# Designing a minibinder for precorrin-2 dehydrogenase

An exposed β-strand flanked by helices poses a double chemical problem. The strand's backbone needs hydrogen-bond partners, while the largely nonpolar surface beside it needs side chains of complementary shape. Our target, precorrin-2 dehydrogenase from a Rhodospirillaceae bacterium, presents such a site to a 64-residue minibinder. All structures and binding outcomes here come from computed models of the complex and their scoring, not from measurement.

Target sequence: MLPIQLDTARLSFAVVGRGSAAIRKIKTLRDAGAENLTVFTDEPDPSLEDAAGDNLVNHRPGDAELAAVHLVVSASLEPEEEVALAERCRALRMLVNIEDRPPFCDVHLPAVLRRGDLTLTISTNGCAPGLAGLLRRHLERMLGPEWEGRIDEVAEVRAG

Starting binder: GLLIIINLNVGDDDDESEKQREKKFKLMKEIMKKVLTAMLEVFIEEGMSPEAIEKVKMMLKMLN

Backbone model:
């Protein structure tokens, strides 16, 4: 497995999905700094509309729309839809993450903790996903919110 | 396996004083201690092998 960091501000992303699962993926990408994000849903609801804002597209993505982004993330699709999306993305040479379907993922999303300029990522290569989340929760208690101030004192943040 | 990546995004400033480098090192060491302590707690709670638990204990000891 190759661990990498994406410069998300320079990349384009699509979320394909429904409900609270899609909202969580939107938050994951935005917390990582994604600026070009399109959210495709065929079942809009007020919470998803609010989370996606002007980025919401109320239809399933066509091949041209999939090919316009660098990474596709799906959430809360039916199993047959997930397989079809994964096959389309691979035929288009797109990177894809299908929630809860490791065999169809080209990219795996780790557990993440952020405290200002400190980022901790925890990955088990899909072998023990519960362990990564449990460890993140322990670290959230041991590295409380006050650590953002401690990090900032050392990091000399400069606005560009 | 288990992979933990610690990204402390402090600037690569060639003009950094020796005192500031020492502060960054101490901060990283404290973060590493917190990470290893959390690993130890989780490994014990989840019944990980004695070898894995002992390895984490040894790593904590080396940071002191």
């Amino acid at each position: 497995m190759l661990p990498i960091q994406l410069d998300t501000a320079r990349l384009s992303f699509a979320v394909v999905g429904r409900g609270s699962a899609a909202i969580r993926k939107i938050k994951t990408l935005r917390d990582a700094g994604a600026e070009n994000l399109t959210v495709f849903t065929d079942e809009p609801d007020p919470s998803l509309e609010d989370a996606a804002g002007d980025n919401l597209v109320n239809h399933r993505p066509g091949d041209a729309e999939l090919a316009a982004v660098h990474l596709v993330v799906s959430a809360s699709l039916e199993p047959e839809e997930e397989v079809a999306l994964a096959e389309r993305c691979r035929a288009l040479r797109m990177l894809v993450n299908i929630e809860d379907r490791p065999p169809f993922c080209d990219v795996h999303l780790p557990a993440v903790l952020r405290r200002g300029d400190l980022t901790l990522t925890i990955s088990t290569n899909g072998c023990a996903p519960g362990l990564a989340g449990l460890l993140r929760r322990h670290l959230e208690r041991m590295l409380g919110p006050e650590w953002e101030g401690r990090i900032d004192e050392v990091a000399e943040v400069r606005a560009g | 396996g288990l992979l933990i990546i610690i990204n402390l995004n402090v600037g690569d400033d060639d003009d950094e004083s020796e005192k500031q480098r020492e502060k960054k090192f101490k901060l990283m060491k404290e973060i590493m201690k917190k990470v290893l302590t959390a690993m130890l707690e989780v490994f014990i709670e989840e019944g990980m092998s004695p070898e894995a638990i002992e390895k984490v204990k040894m790593m904590l000891k080396m940071l002191n």

In the starting model, the binder's first strand pairs with the target strand around Thr119 to Ser123. Its first helix lies across the target's helical surface, from Leu134 to Val154. Each design is made from the running best and compared with it.

## Design 1: Q20F

Q20F raises predicted affinity. Gln20, in the binder's first helix, hydrogen-bonds to the backbone of target Val154. Phenylalanine gives up that bond but packs against Val154, Val157 and Arg158. Binder Lys19 and Lys23 also reach Val157, while Lys24 leaves Val154. Covering this nonpolar patch is probably worth more than the original bond. This design becomes the running best.

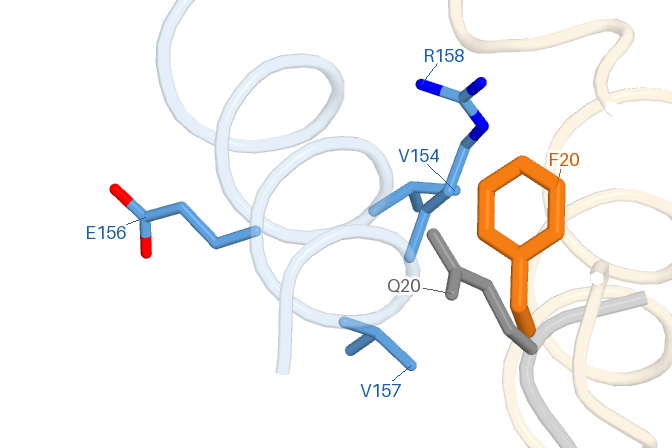
Q20F near target Val154, Val157 and Arg158, with the old side chain gray, the new one orange and target residues blue. The close-ups each come from a single predicted structure, whose polar contacts are dashed; a bond that most other predictions lack is treated as absent in the text.

## Design 2: I4S

I4S is expected to be a much weaker binder. Ile4, on the binder's strand, packs against target Ile122. The serine variant cannot be placed reliably, so its contacts are unknown. A small polar side chain plausibly removes nonpolar packing that supports the strand pairing. Ile4 stays.

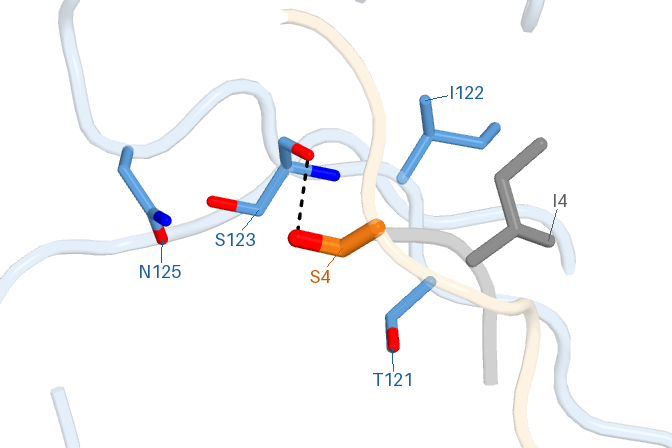
I4S with target Thr121, Ile122 and Ser123.

## Design 3: G11Q+K34N

G11Q+K34N is inferior by the score. In the binder's loop, Gly11 only grazes target Arg158, whereas Gln11 hydrogen-bonds to it through the backbone. In the helix, Lys34 lies against target Met142, Leu143 and Trp147, but the shorter asparagine misses Trp147. Binder Ala38 and Glu41 also lose Met142. The lost packing may outweigh the new bond, though the two mutations cannot be judged separately. Neither is kept.

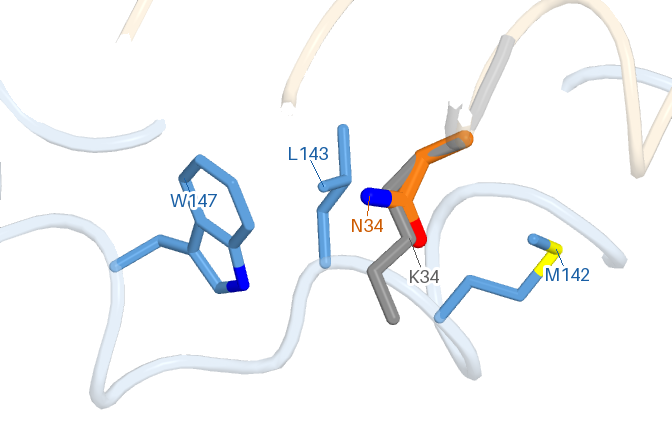
K34N with target Met142, Leu143 and Trp147.

## Design 4: L8A

Predicted affinity decreases with L8A. Leu8, at the end of the binder's strand, sits against target Leu118 and Ile151, which alanine hardly reaches. Binder Val10 also loses target Ala155. Helix contacts gained with target Arg150 and Met142 apparently cannot make up for the underfilled space, and the mutation is dropped.

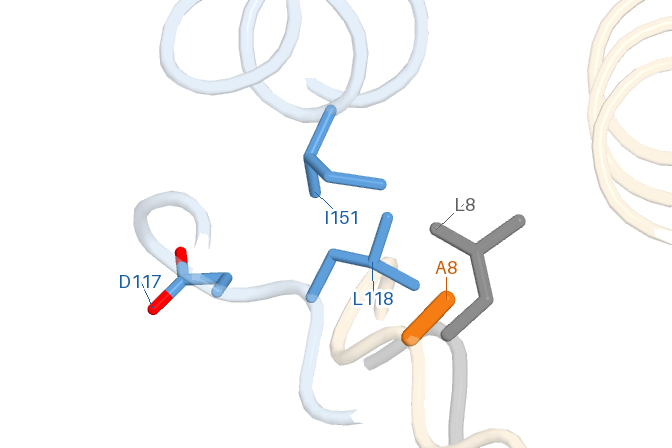
L8A with target Asp117, Leu118 and Ile151.

## Design 5: K23W+I31V

K23W+I31V is expected to hurt binding. Both positions lie in the binder's first helix. Trp23 keeps the lysine's contacts with target Val154 and Val157 and adds a hydrogen bond to Glu153. Val31 retains target Trp147 but trades Leu118 for Leu143. Binder Val10, Lys19 and Leu27 each lose packing, suggesting a looser fit that cannot be pinned on either mutation. The running best stands.

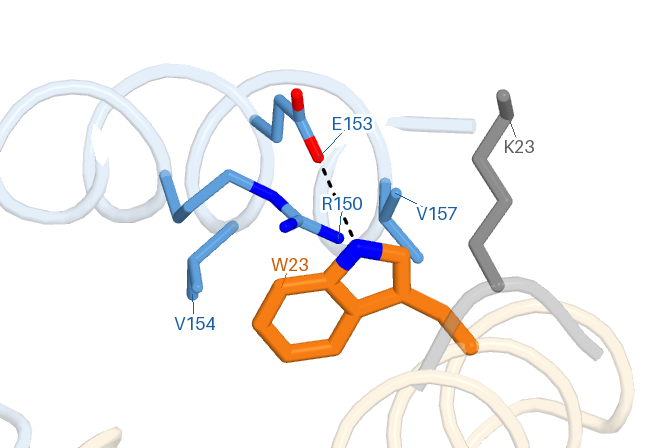
K23W with target Glu153, Val154 and Val157.

## Design 6: E30D

E30D leaves predicted affinity essentially unchanged. At this position in the binder's helix, both acids pack against target Trp147 and form a salt bridge with Arg150. The pairing seems to tolerate a side chain one carbon shorter. With no clear gain, Glu30 remains.

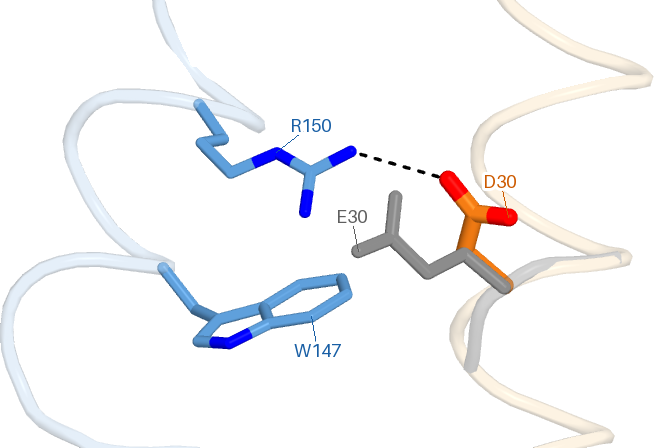
E30D with target Trp147 and Arg150.

## Design 7: G1N+N7Y

G1N+N7Y is superior by the score. The binder's first residue only brushes target Ser123 to Asn125, whether it is glycine or asparagine. On the strand, Tyr7 preserves the backbone hydrogen bond that Asn7 makes with target Thr119 and adds packing against Gln5, Thr119 and Thr121. A flat ring can cover the carbon-rich parts of these polar side chains. Tyrosine is therefore the likelier contributor, although it is not tested alone. Both mutations enter the running best.

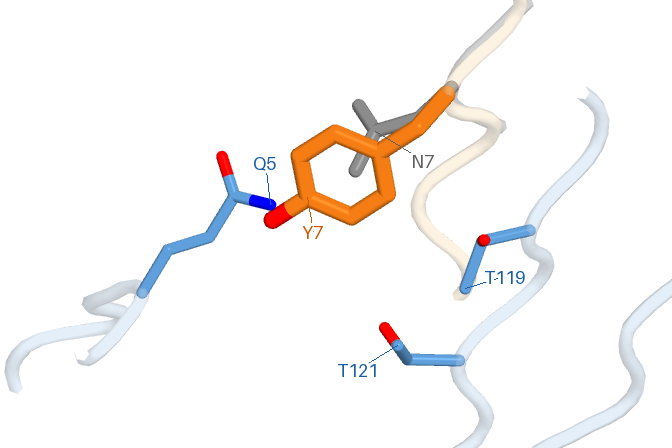
N7Y with target Gln5, Thr119 and Thr121.

## Design 8: I4V

With I4V, predicted affinity is about the same. Valine on the binder's strand still packs against target Ile122, although it no longer reaches Leu135, and binder Glu41 loses a hydrogen bond to target His138. Unlike serine, valine shares isoleucine's nonpolar, β-branched character, which may be enough here. Ile4 is retained.

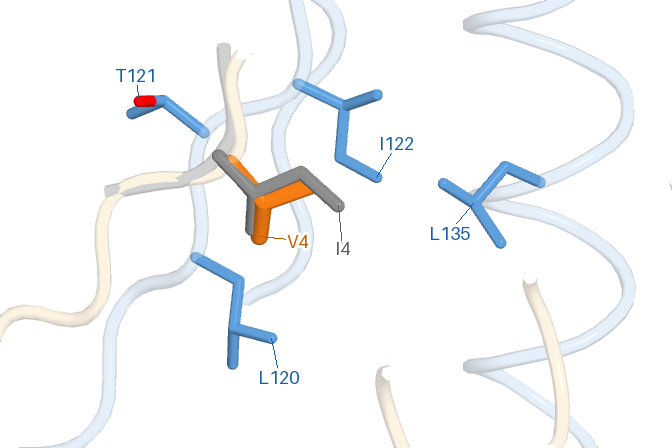
I4V with target Ile122 and Leu135.

## Design 9: L8F

L8F is expected to be a weaker binder. Like leucine, phenylalanine at the end of the binder's strand contacts target Leu118 and Ile151. Binder Val10 loses target Ala155, while Val10 and Asp13 gain polar contacts with Arg158 and Leu27 reaches Arg150. These contacts do not readily explain the decline. Taken with L8A, it suggests a space suited to leucine's size and shape, and Leu8 stays.

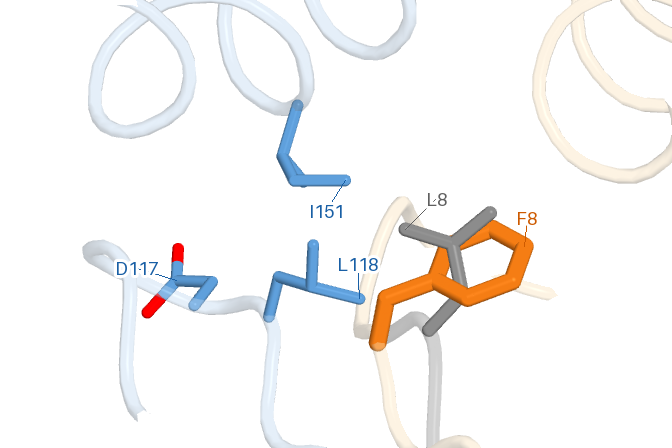
L8F with target Leu118 and Ile151.

## Design 10: E16A

Predicted affinity increases with E16A. Glu16, in the loop before the binder's helix, has no persistent target contact, whereas alanine packs against target Arg158. Binder Asp12 and Asp14 gain backbone hydrogen bonds with that arginine, and Asp12 adds a salt bridge. Removing a long, charged side chain from an acidic loop may let the loop settle around Arg158. This design is the new running best.

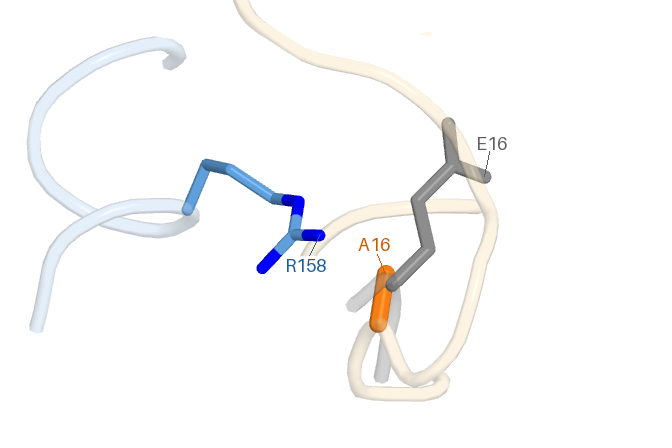
E16A with target Arg158.

## Design 11: E30D

E30D, now on the updated running best, is again neither superior nor inferior by the score. The binder's aspartate reproduces glutamate's packing on target Trp147 and its salt bridge with Arg150. The mutation is not adopted.

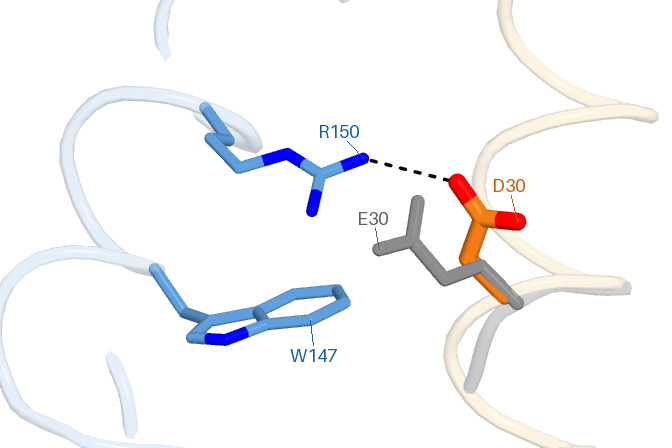
E30D beside target Trp147 and Arg150.

## Design 12: L27V

L27V is expected neither to help nor to hurt appreciably. Leu27, in the binder's helix, touches target Trp147, Ile151 and Val154, while valine keeps only Val154. Binder Val35 loses target Leu120, but Lys23 gains Glu153 and Ile31 gains Leu143. Those gains may offset the losses. Leu27 remains.

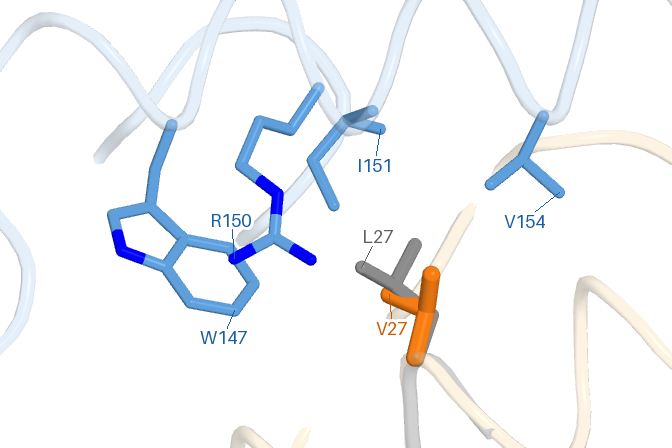
L27V with target Trp147, Ile151 and Val154.

## Design 13: I4W

Predicted affinity is lower for I4W. Where Ile4 packs on target Ile122, the much larger tryptophan makes only glancing contact with Thr121 and Ile122. The binder's helix also loses packing, Lys23 from target Val154 and Val35 from Leu120. Together with serine and valine, this suggests that position 4 needs a side chain both nonpolar and compact. The mutation is discarded.

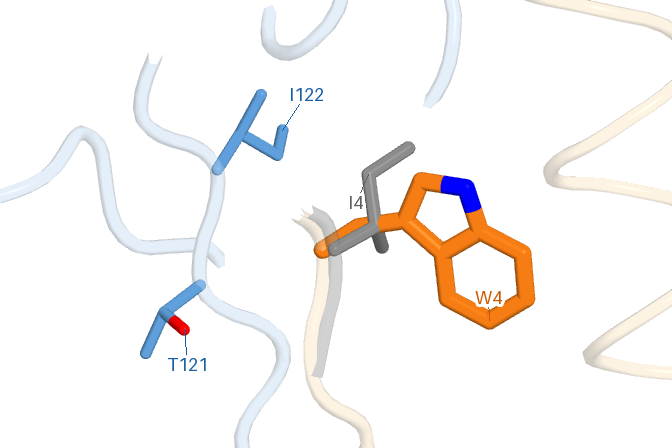
I4W with target Thr121 and Ile122.

## Design 14: L8D+M39R

L8D+M39R is far inferior by the score. On the binder's strand, Asp8 abandons target Leu118 and Ile151 and merely skims Asp117. In the helix, Arg39 scarcely touches target Leu135, where methionine packs. Binder Asp12 and Asp14 lose their bonds to target Arg158, although Asp13 gains a salt bridge there. Both mutations put charge against nonpolar surface, where shedding water is costly, so either or both could be responsible. Neither is carried forward.

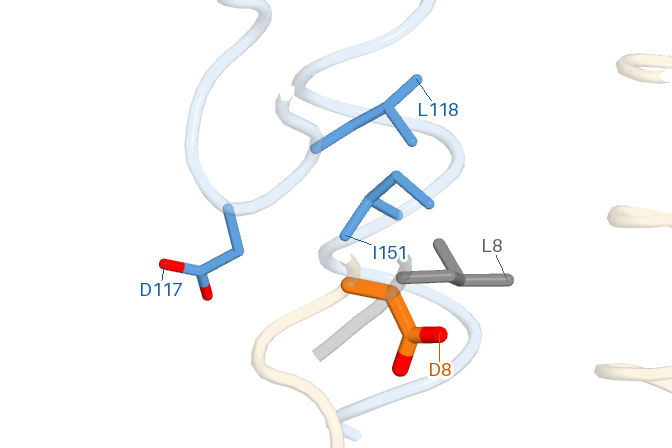
L8D with target Asp117, Leu118 and Ile151.

## Design 15: F20W

F20W makes little difference to predicted affinity. In the binder's helix, tryptophan covers target Val154, Val157 and Arg158 as phenylalanine does, and adds a hydrogen bond to the backbone of Val154. Glutamine also makes such a bond, so aromatic packing appears to be what distinguishes the two favored residues. Phe20 stays.

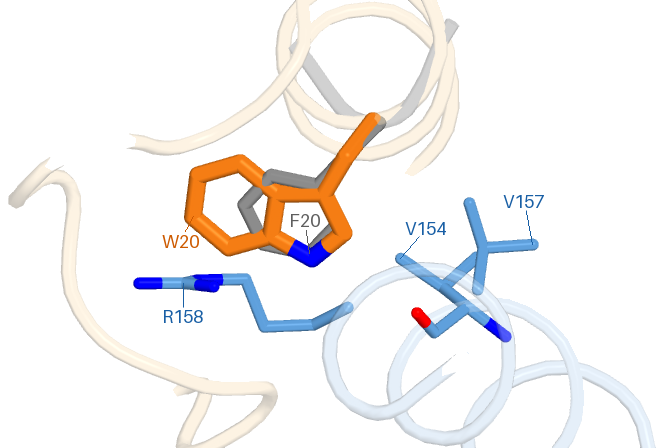
F20W with target Val154, Val157 and Arg158.

## Design 16: L3M

L3M is expected to bind about as well as the running best. Either residue on the binder's strand forms a backbone hydrogen bond with target Ser123. That bond does not involve the side chain, which probably explains the tolerance. Leu3 is kept.

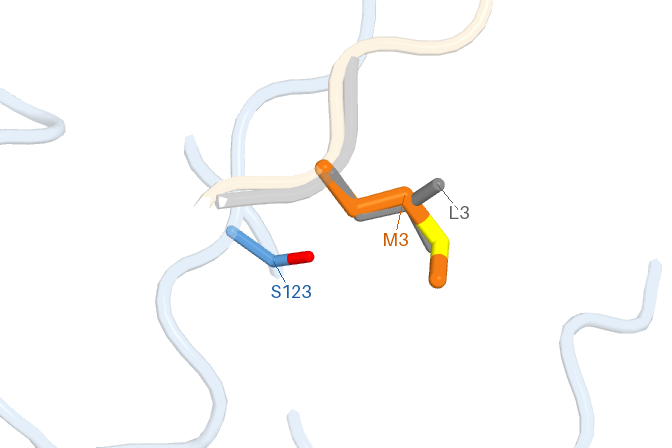
L3M with target Ser123.

## The final design

The overall best is design 10, carrying G1N+N7Y+E16A+Q20F. Its interface is modelled with confidence, and its predicted affinity is much higher than that of the starting binder.

Final binder: NLLIIIYLNVGDDDDASEKFREKKFKLMKEIMKKVLTAMLEVFIEEGMSPEAIEKVKMMLKMLN

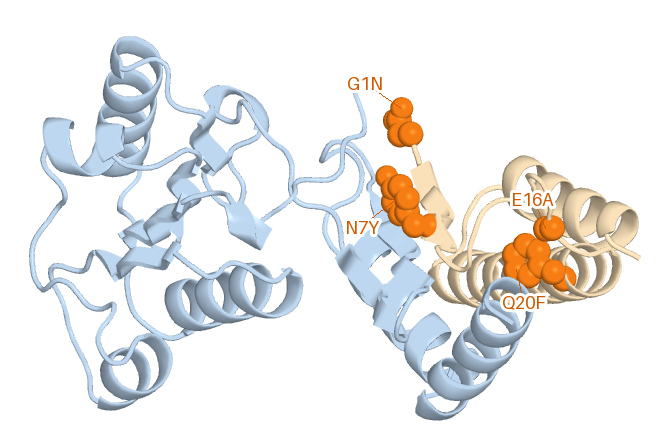
The final complex, with the target pale blue, the binder pale orange and the side chains that differ from the start as orange spheres.

## What this target wants from a binder

The predictions favor a strand that pairs with the target backbone from Asp117 to Ser123 and carries well-fitted nonpolar side chains. Binder position 4 suits isoleucine or valine against target Ile122, and position 8 suits leucine against Leu118 and Ile151. Tyrosine at position 7 probably helps by covering the target's threonines.

In the binder's helix, the models favor phenylalanine or tryptophan at position 20, over target Val154, Val157 and Arg158. Either acid serves at position 30 opposite Arg150, and position 27 tolerates leucine or valine. Binder Ile31, Lys34 and Met39 cover target Trp147, Met142 and Leu135 between them and seem worth preserving, although each is changed only in a double mutant. In the loop, alanine at position 16 is favored, apparently letting the nearby aspartates engage target Arg158.

The predictions argue against serine or tryptophan at position 4, against shrinking or enlarging Leu8, and against placing charges on the nonpolar center of the site. They also give little reason to trade snug packing for an extra hydrogen bond.